Mutational Analysis of a Nanobody Designed Against a Viral Nucleoside Diphosphate Kinase

The target was a nucleoside diphosphate kinase from an unclassified virus, represented by this sequence: MNQRTFALVKSGAVSRGSVPRILDIIRAGGLEIVREEAVVPLSLDVAKQLYCGKEDMPYWTILMVSVTGSSGVYAMVLEGPDAVKKWRAMMGASKCDGSPTWRDTIRGRFGGPGEADNAVHGSDSPEAAEREIELFFPCVKH

The site lay on several helices and neighbouring loops, and presented charged and hydrophobic side chains alongside exposed backbone. The starting binder was a nanobody of 114 residues: QVQLQESGGGLVQAGGSLRLSCAASGSNFIPLFMGWYRQAPGKQREFVAISINGETFYAGSVKGRFTISRDNAKNTVYLQMNSLEPEDTAVYYCNVFVRGELYWGQGTQVTVSA

Predicted complex (target, then binder):
Amino acid sequence: MNQRTFALVKSGAVSRGSVPRILDIIRAGGLEIVREEAVVPLSLDVAKQLYCGKEDMPYWTILMVSVTGSSGVYAMVLEGPDAVKKWRAMMGASKCDGSPTWRDTIRGRFGGPGEADNAVHGSDSPEAAEREIELFFPCVKH
Amino acid sequence: QVQLQESGGGLVQAGGSLRLSCAASGSNFIPLFMGWYRQAPGKQREFVAISINGETFYAGSVKGRFTISRDNAKNTVYLQMNSLEPEDTAVYYCNVFVRGELYWGQGTQVTVSA
């Protein structure tokens, strides 16, 4: 029942030195980090592929800005039971939702002002996870 | 600052049940997550179960036998362990994430005899 998901620390949180604390929280939540790599900087081409299908959305520029800062991004493959759903539960909502726990979510703790600086990305489905993992960690199955 | 009080461990025969509790005191805030890990002698600490913001997640080896629950009014997490097997023998550790900090309990011994 171990599932994999793609996780990314976005440029704003990387620039603030948040990666080590985020990794500690990921591990404390019961997910194993099985691949990890700093990408400095993330190319616009790879950013477009990460968010493929959202090019016409009004927030497209926000997405591109969020991951293309000069400090780069930190890419990871997380593994565990229900990893896609678990990581998204830890990430929290993109903006304060009034819940008593939002400020402890990864986004609530490590996001900056504005929606472009919401700390992290996570795959929204197992199918998206497979595609996103392959994008950042191309298959080199031994 | 936050203190964790684990209880409910002990010795039980295979097939039996135990209920662990872990109360987080010293904070007025509801933890984002509360969960359980375990460590058997000579092995690495492993994930057992966690409640994240009302959703529950289990290690494959305990799914269907263990049930995690929490009481937010008491900031307490419980682990109901049914159909215990000798391989469940370990020190069980509570963890809690609240106000940006990770807390670990001292552990409670669970021993399952054949």
């Amino acid at each position: 029942m171990n599932q994999r998901t793609f996780a990314l620390v976005k440029s704003g949180a990387v620039s603030r030195g948040s990666v080590p604390r985020i990794l500690d929280i990921i591990r404390a939540g019961g997910l194993e980090i099985v691949r990890e790599e700093a990408v400095v900087p993330l190319s616009l081409d790879v950013a477009k592929q990460l968010y493929c299908g959202k090019e016409d959305m009004p927030y497209w520029t926000i997405l591109m800005v969020s991951v293309t800062g000069s400090s780069g991004v930190y890419a990871m493959v997380l593994e565990g039971p229900d990893a896609v759903k678990k990581w998204r539960a830890m990430m929290g909502a993109s903006k304060c939702d009034g819940s008593p726990t939002w400020r402890d979510t990864i986004r609530g703790r490590f996001g900056g002002p504005g929606e472009a600086d919401n700390a992290v990305h996570g795959s929204d489905s197992p199918e998206a996870a497979e595609r996103e993992i392959e994008l950042f960690f191309p298959c080199v199955k031994h | 600052q936050v203190q964790l009080q684990e209880s409910g461990g002990g010795l039980v025969q295979a097939g039996g049940s135990l209920r662990l509790s872990c109360a987080a005191s010293g904070s007025n805030f509801i933890p984002l997550f509360m969960g359980w890990y375990r460590q058997a002698p000579g092995k690495q600490r492993e994930f057992v179960a966690i409640s994240i913001n009302g959703e529950t997640f289990y290690a494959g080896s305990v799914k269907g036998r263990f049930t995690i629950s929490r009481d937010n009014a008491k900031n307490t997490v419980y682990l109901q362990m049914n159909s215990l097997e000798p391989e469940d023998t370990a020190v069980y550790y509570c963890n809690v994430f609240v106000r940006g900090e990770l807390y670990w309990g001292q552990g409670t011994q669970v021993t399952v005899s054949a």

Residues were numbered sequentially along each chain, without an antibody numbering scheme. Each round mutated the baseline, meaning the best design up to that point. All structures and effects were obtained by computation, and none was measured experimentally.

In the first round, introducing L32Y into CDR1 decreased the binder's predicted affinity. Leu32 had rested against the target's Asp104 and Thr105. Tyrosine kept these contacts, reached Met90 and hydrogen bonded to the backbone of Ala89 and Met90, but the binder's Leu102 lost contact with target Asp24 and Ile25. The new bonds may not have repaid the cost of burying a hydroxyl, and the mutation was dropped.

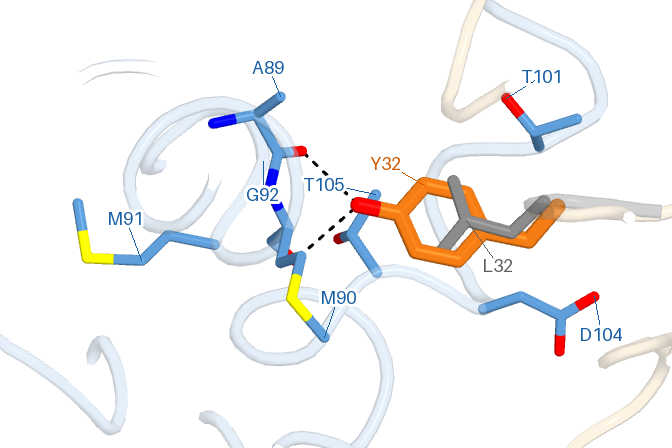
L32Y, with the old side chain in gray, the new one in orange and target residues, including Ala89, Met90, Asp104 and Thr105, in blue. Each close-up shows one of several predicted models, with close polar atoms joined by dashes; some don't hold up in repeat predictions, and the text doesn't count them.

The second round modified the binder through P31V in CDR1 and I52T in CDR2, and its computed affinity fell sharply. Pro31 had only grazed target Thr101, whereas Ile52 had lain against Lys86, Ala89 and Met90. The variant could not be placed reliably on the target and was discarded. Loss of either loop rigidity or hydrophobic surface could have been responsible.

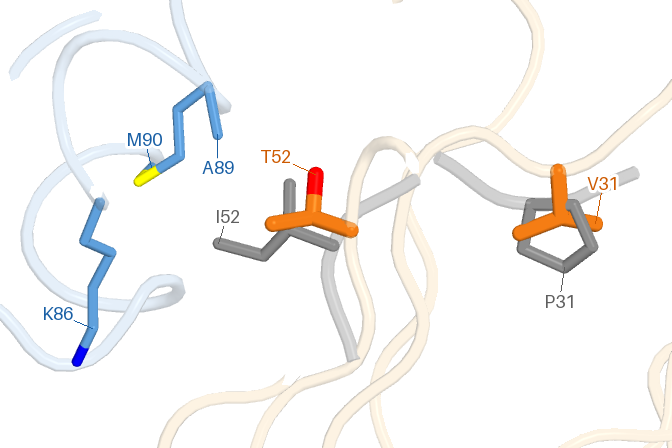
I52T and P31V, shown with target Lys86, Ala89 and Met90.

With Y58F in CDR2 and G100D in CDR3, recognition was predicted to deteriorate, so neither was kept. Position 58 lost its marginal contact with target Pro81. Asp100 formed a salt bridge with target Arg109, but the backbone hydrogen bond that Gly100 had made to Asp104 disappeared, as did the contact of binder Leu102 with Ile25. This may have been a poor exchange, although neither mutation was tested alone.

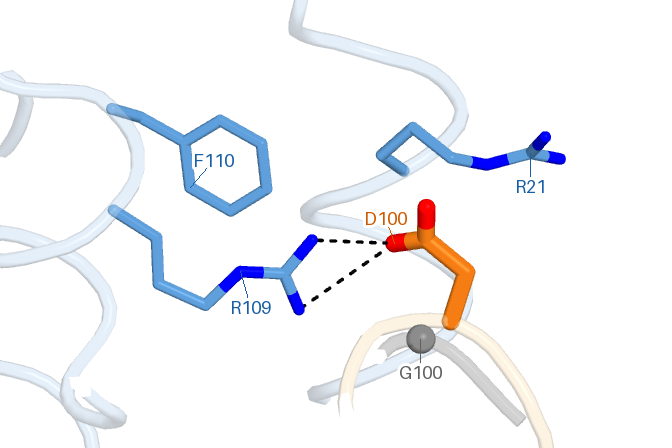
G100D near target Arg21, Arg109 and Phe110, with the old binder superimposed on the new pose.

Introducing F97L into CDR3 left predicted affinity essentially unchanged, and the baseline stood. Phe97 had packed against target Ile25 and Asp104, which the smaller leucine scarcely reached. The contacts did not explain why this looser fit cost so little.

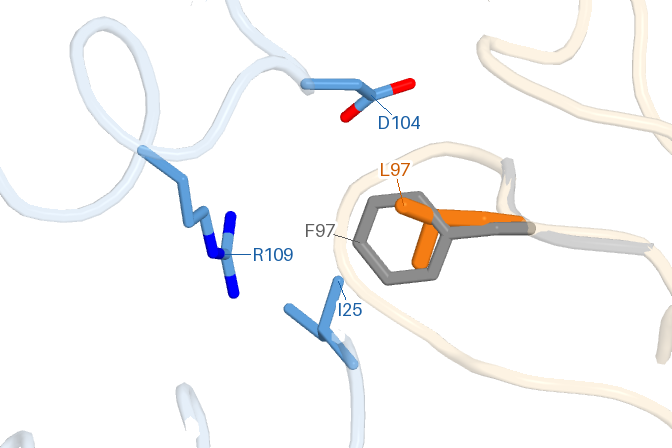
F97L beside target Ile25, Asp104 and Arg109.

When the same position was modified through F97I, modelled affinity fell steeply, and phenylalanine was retained. No dependable binding pose emerged. Since leucine, of equal size, had been tolerated, shape was the likelier cause: isoleucine branches next to the backbone and may have fitted poorly where the ring had met target Ile25 and Asp104.

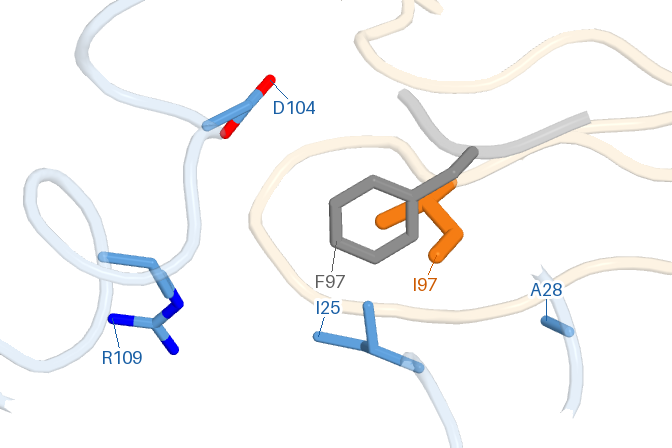
F97I with target Ile25, Ala28, Asp104 and Arg109.

When N53A in CDR2 and R99Q in CDR3 were made in the sixth round, recognition was predicted to improve, and both entered the baseline. Alanine gave up the hydrogen bond from Asn53 to target Thr101, while glutamine preserved the backbone bond from position 99 to Asp104. Elsewhere in the binder, Leu32 gained contact with Thr101 and Leu102 lost Ile25. Removing a positive charge near target Arg109 may have helped, as may the closer seating of Leu32, but the gain could not be assigned to either mutation.

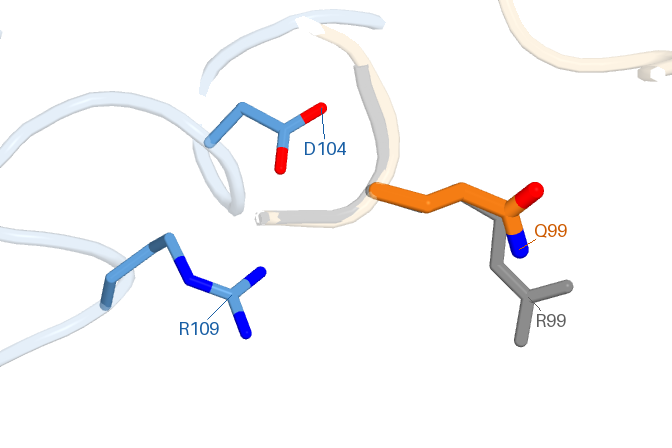
R99Q alongside target Asp104 and Arg109.

Introducing L32F into CDR1 of this new baseline increased predicted affinity, and the mutation was carried forward. Phenylalanine retained leucine's contacts with target Thr101, Asp104 and Thr105 and extended to Met90. Aromatic rings pack well against methionine, and this one presumably gained that benefit without having to accommodate the hydroxyl of the earlier tyrosine.

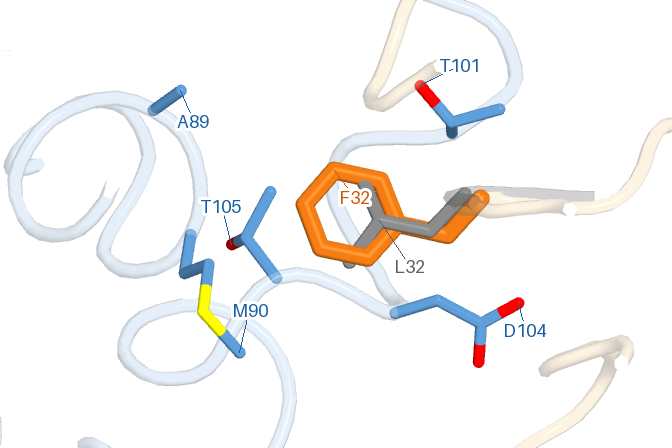
L32F among target Ala89, Met90, Thr101, Asp104 and Thr105.

The eighth round altered CDR2 through E55D, and computed affinity held steady. Both acidic side chains only brushed target Lys85 and Ala89, so shortening this peripheral residue apparently made little difference. The baseline kept glutamate.

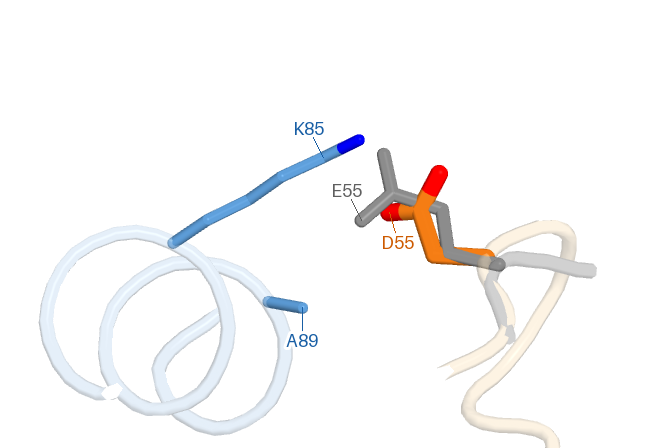
E55D near target Lys85 and Ala89.

With E55Y made instead, recognition was expected to continue much as before. Tyrosine settled against target Lys85, which glutamate had hardly touched, but exchanging a charge for this packing brought no evident advantage and was not adopted.

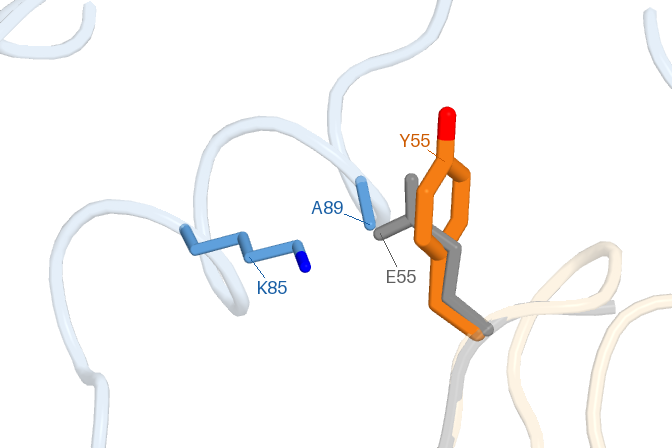
E55Y near target Lys85 and Ala89.

Introducing I50L and I52A together into CDR2 greatly decreased predicted affinity, and both were rejected. Ile50 had covered target Gly29, and Ile52 had spanned Lys86, Ala89 and Met90, but the variant yielded no credible complex. Both rounds that shrank Ile52 thus fared badly, suggesting a need for hydrophobic bulk against this helix, although each included a second mutation that could have contributed.

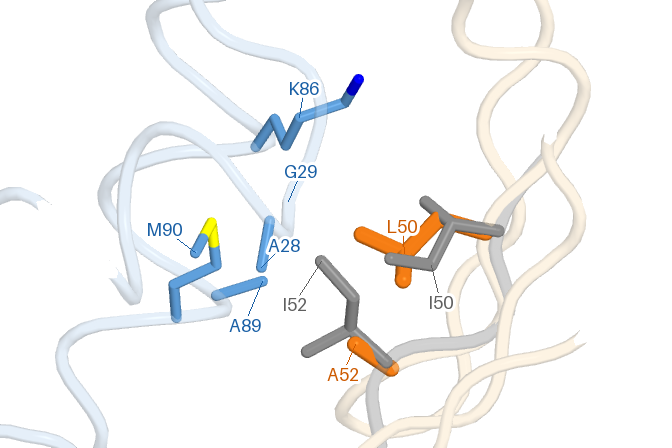
I50L and I52A with target Ala28, Gly29, Lys86, Ala89 and Met90.

The binder was next modified through V98T in CDR3, and its modelled affinity stayed level. Valine and the similarly shaped threonine each made only glancing contact with target Asp104. A salt bridge appeared elsewhere, between binder Lys63 and target Asp82, without discernible benefit, and the baseline was unchanged.

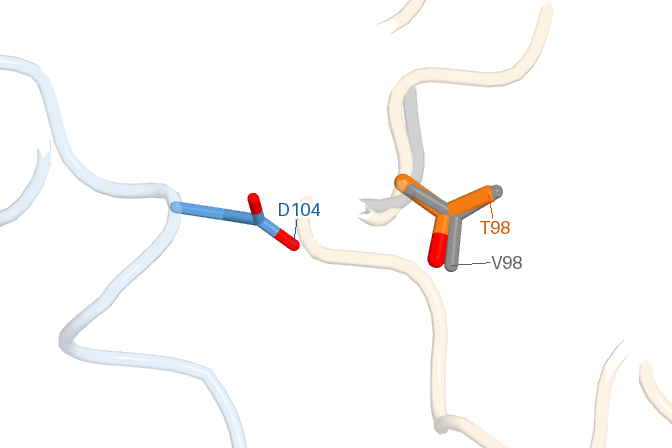
V98T beside target Asp104.

Once L102I was made in CDR3 in the twelfth round, predicted recognition improved, and this design became the baseline. Leu102 had by then packed against target Ala28 alone, whereas isoleucine engaged Asp24 and Ile25 as well. The binder's framework residue Phe47 also gained contact with target Lys86. Because side-chain size was conserved, the different branching probably matched the helix surface more closely.

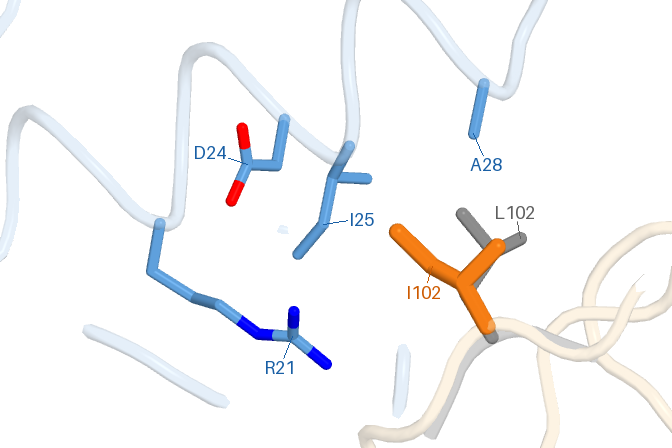
L102I with target Arg21, Asp24, Ile25 and Ala28.

Introducing F33Y into CDR1 decreased computed affinity, and the mutation was set aside. Phe33 had lain over target Ile25, Ala28 and Gly29. Tyrosine hydrogen bonded to the backbone of Ile25 and Gly29 but no longer packed against Ile25. A hydroxyl must shed water to enter an interface, and that penalty, together with the lost packing, plausibly outweighed the new bonds.

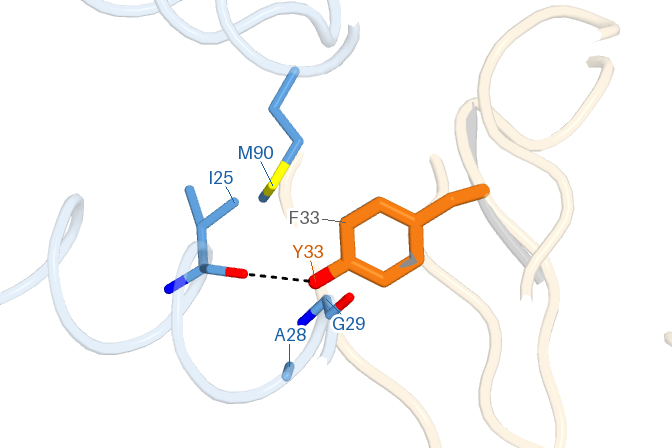
F33Y among target Ile25, Ala28, Gly29 and Met90.

The fourteenth round changed the adjacent residue through F32Y, and predicted affinity fell markedly, so Phe32 remained. Tyrosine preserved the ring's contacts with target Met90, Thr101, Asp104 and Thr105 and added a hydrogen bond to the Ala89 backbone. However, the binder's Phe33, Tyr37 and Phe47 lost their packing against Gly29, Gly30 and Lys86, respectively. Accommodating the hydroxyl seemed to unsettle other parts of the interface, as it may have done in the first round.

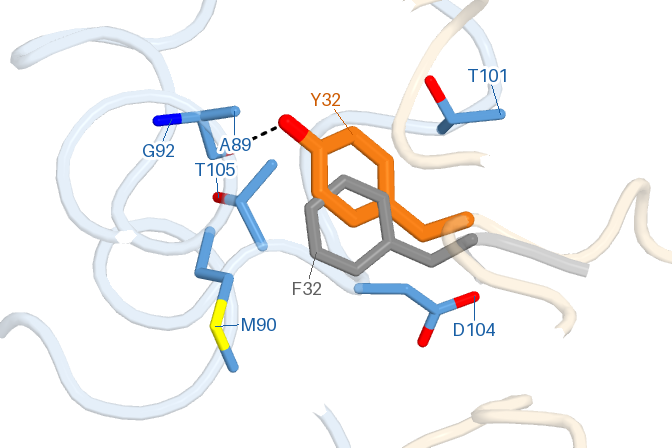
F32Y with target residues including Ala89, Met90, Thr101, Asp104 and Thr105.

With F97Y in CDR3, recognition was predicted to remain about the same, and the baseline was retained. Tyrosine maintained packing against target Ile25 and Asp104, lost the contact that Phe97 now made with Arg109, and hydrogen bonded to the Asp104 backbone. Gain and loss appeared roughly to cancel.

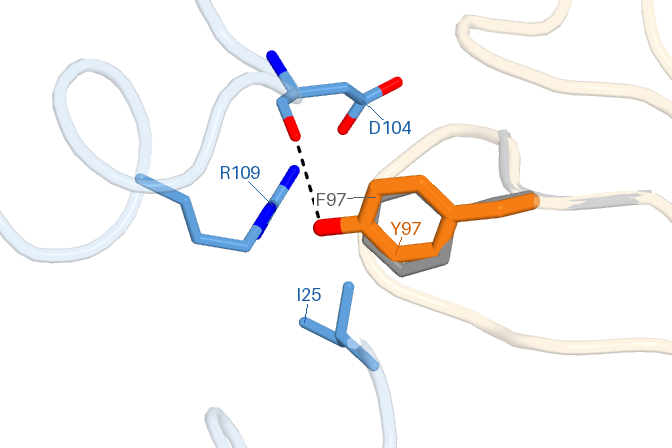
F97Y beside target Ile25, Asp104 and Arg109.

Introducing F33M into CDR1 left modelled affinity little changed, and it was not carried forward. Methionine kept the contacts with target Ala28 and Gly29 and exchanged Ile25 for Met90, while binder Phe47 lost contact with Lys86. A flexible nonpolar chain could apparently stand in for the ring.

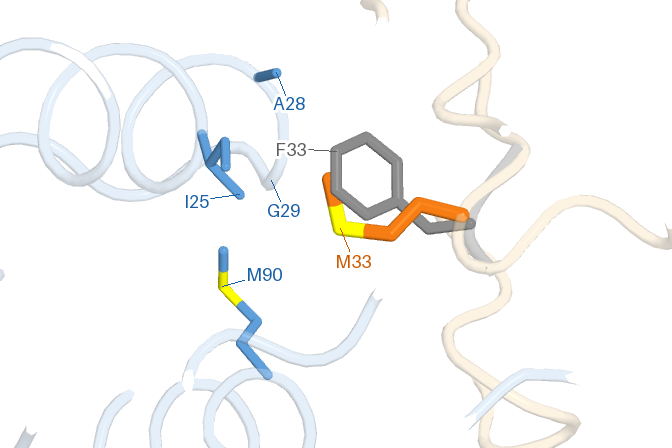
F33M among target Ile25, Ala28, Gly29 and Met90.

The best design overall was the baseline from the twelfth round, carrying L32F, N53A, R99Q and L102I. It had a confidently modelled interface and was predicted to bind far better than the starting nanobody. Its sequence was: QVQLQESGGGLVQAGGSLRLSCAASGSNFIPFFMGWYRQAPGKQREFVAISIAGETFYAGSVKGRFTISRDNAKNTVYLQMNSLEPEDTAVYYCNVFVQGEIYWGQGTQVTVSA

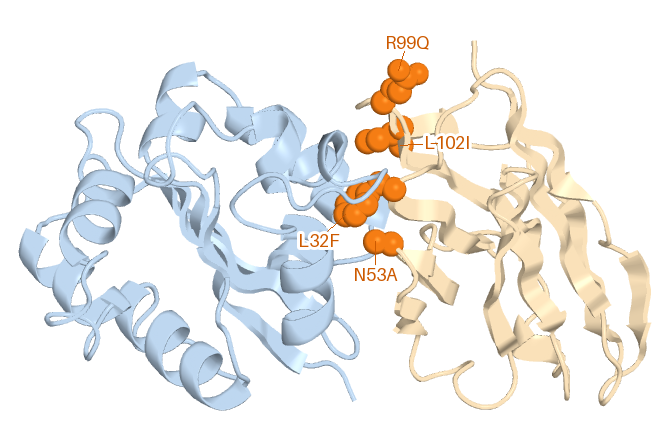
The whole final complex, with the target in pale blue, the binder in pale orange and the side chains that differ from the start as orange spheres.

Taken together, the predictions favored a largely nonpolar binder surface fitted to the target's helices and loops. Position 32 did best with phenylalanine, spanning target Met90, Thr101, Asp104 and Thr105, and position 102 with isoleucine against Asp24, Ile25 and Ala28. Position 33 accepted phenylalanine or methionine over Ala28 and Gly29, and position 97 accepted phenylalanine, tyrosine or leucine near Ile25. Ala53 and Gln99 were favored as a pair, whereas positions 55 and 98 were indifferent to the mutations tried. The modelled interface also rested on binder residues that were never varied: Ile30, Phe47 and Phe57 supplied packing, Tyr37 and Asn95 bonded to the target backbone around Ala28, and Glu101 paired with target Arg21.

The predictions disfavored tyrosine at binder positions 32 and 33, despite its added hydrogen bonds, and isoleucine at position 97. On the less certain evidence of paired mutations, they also favored keeping Pro31, the hydrophobic Ile50 and Ile52, and Gly100 with its backbone bond to target Asp104.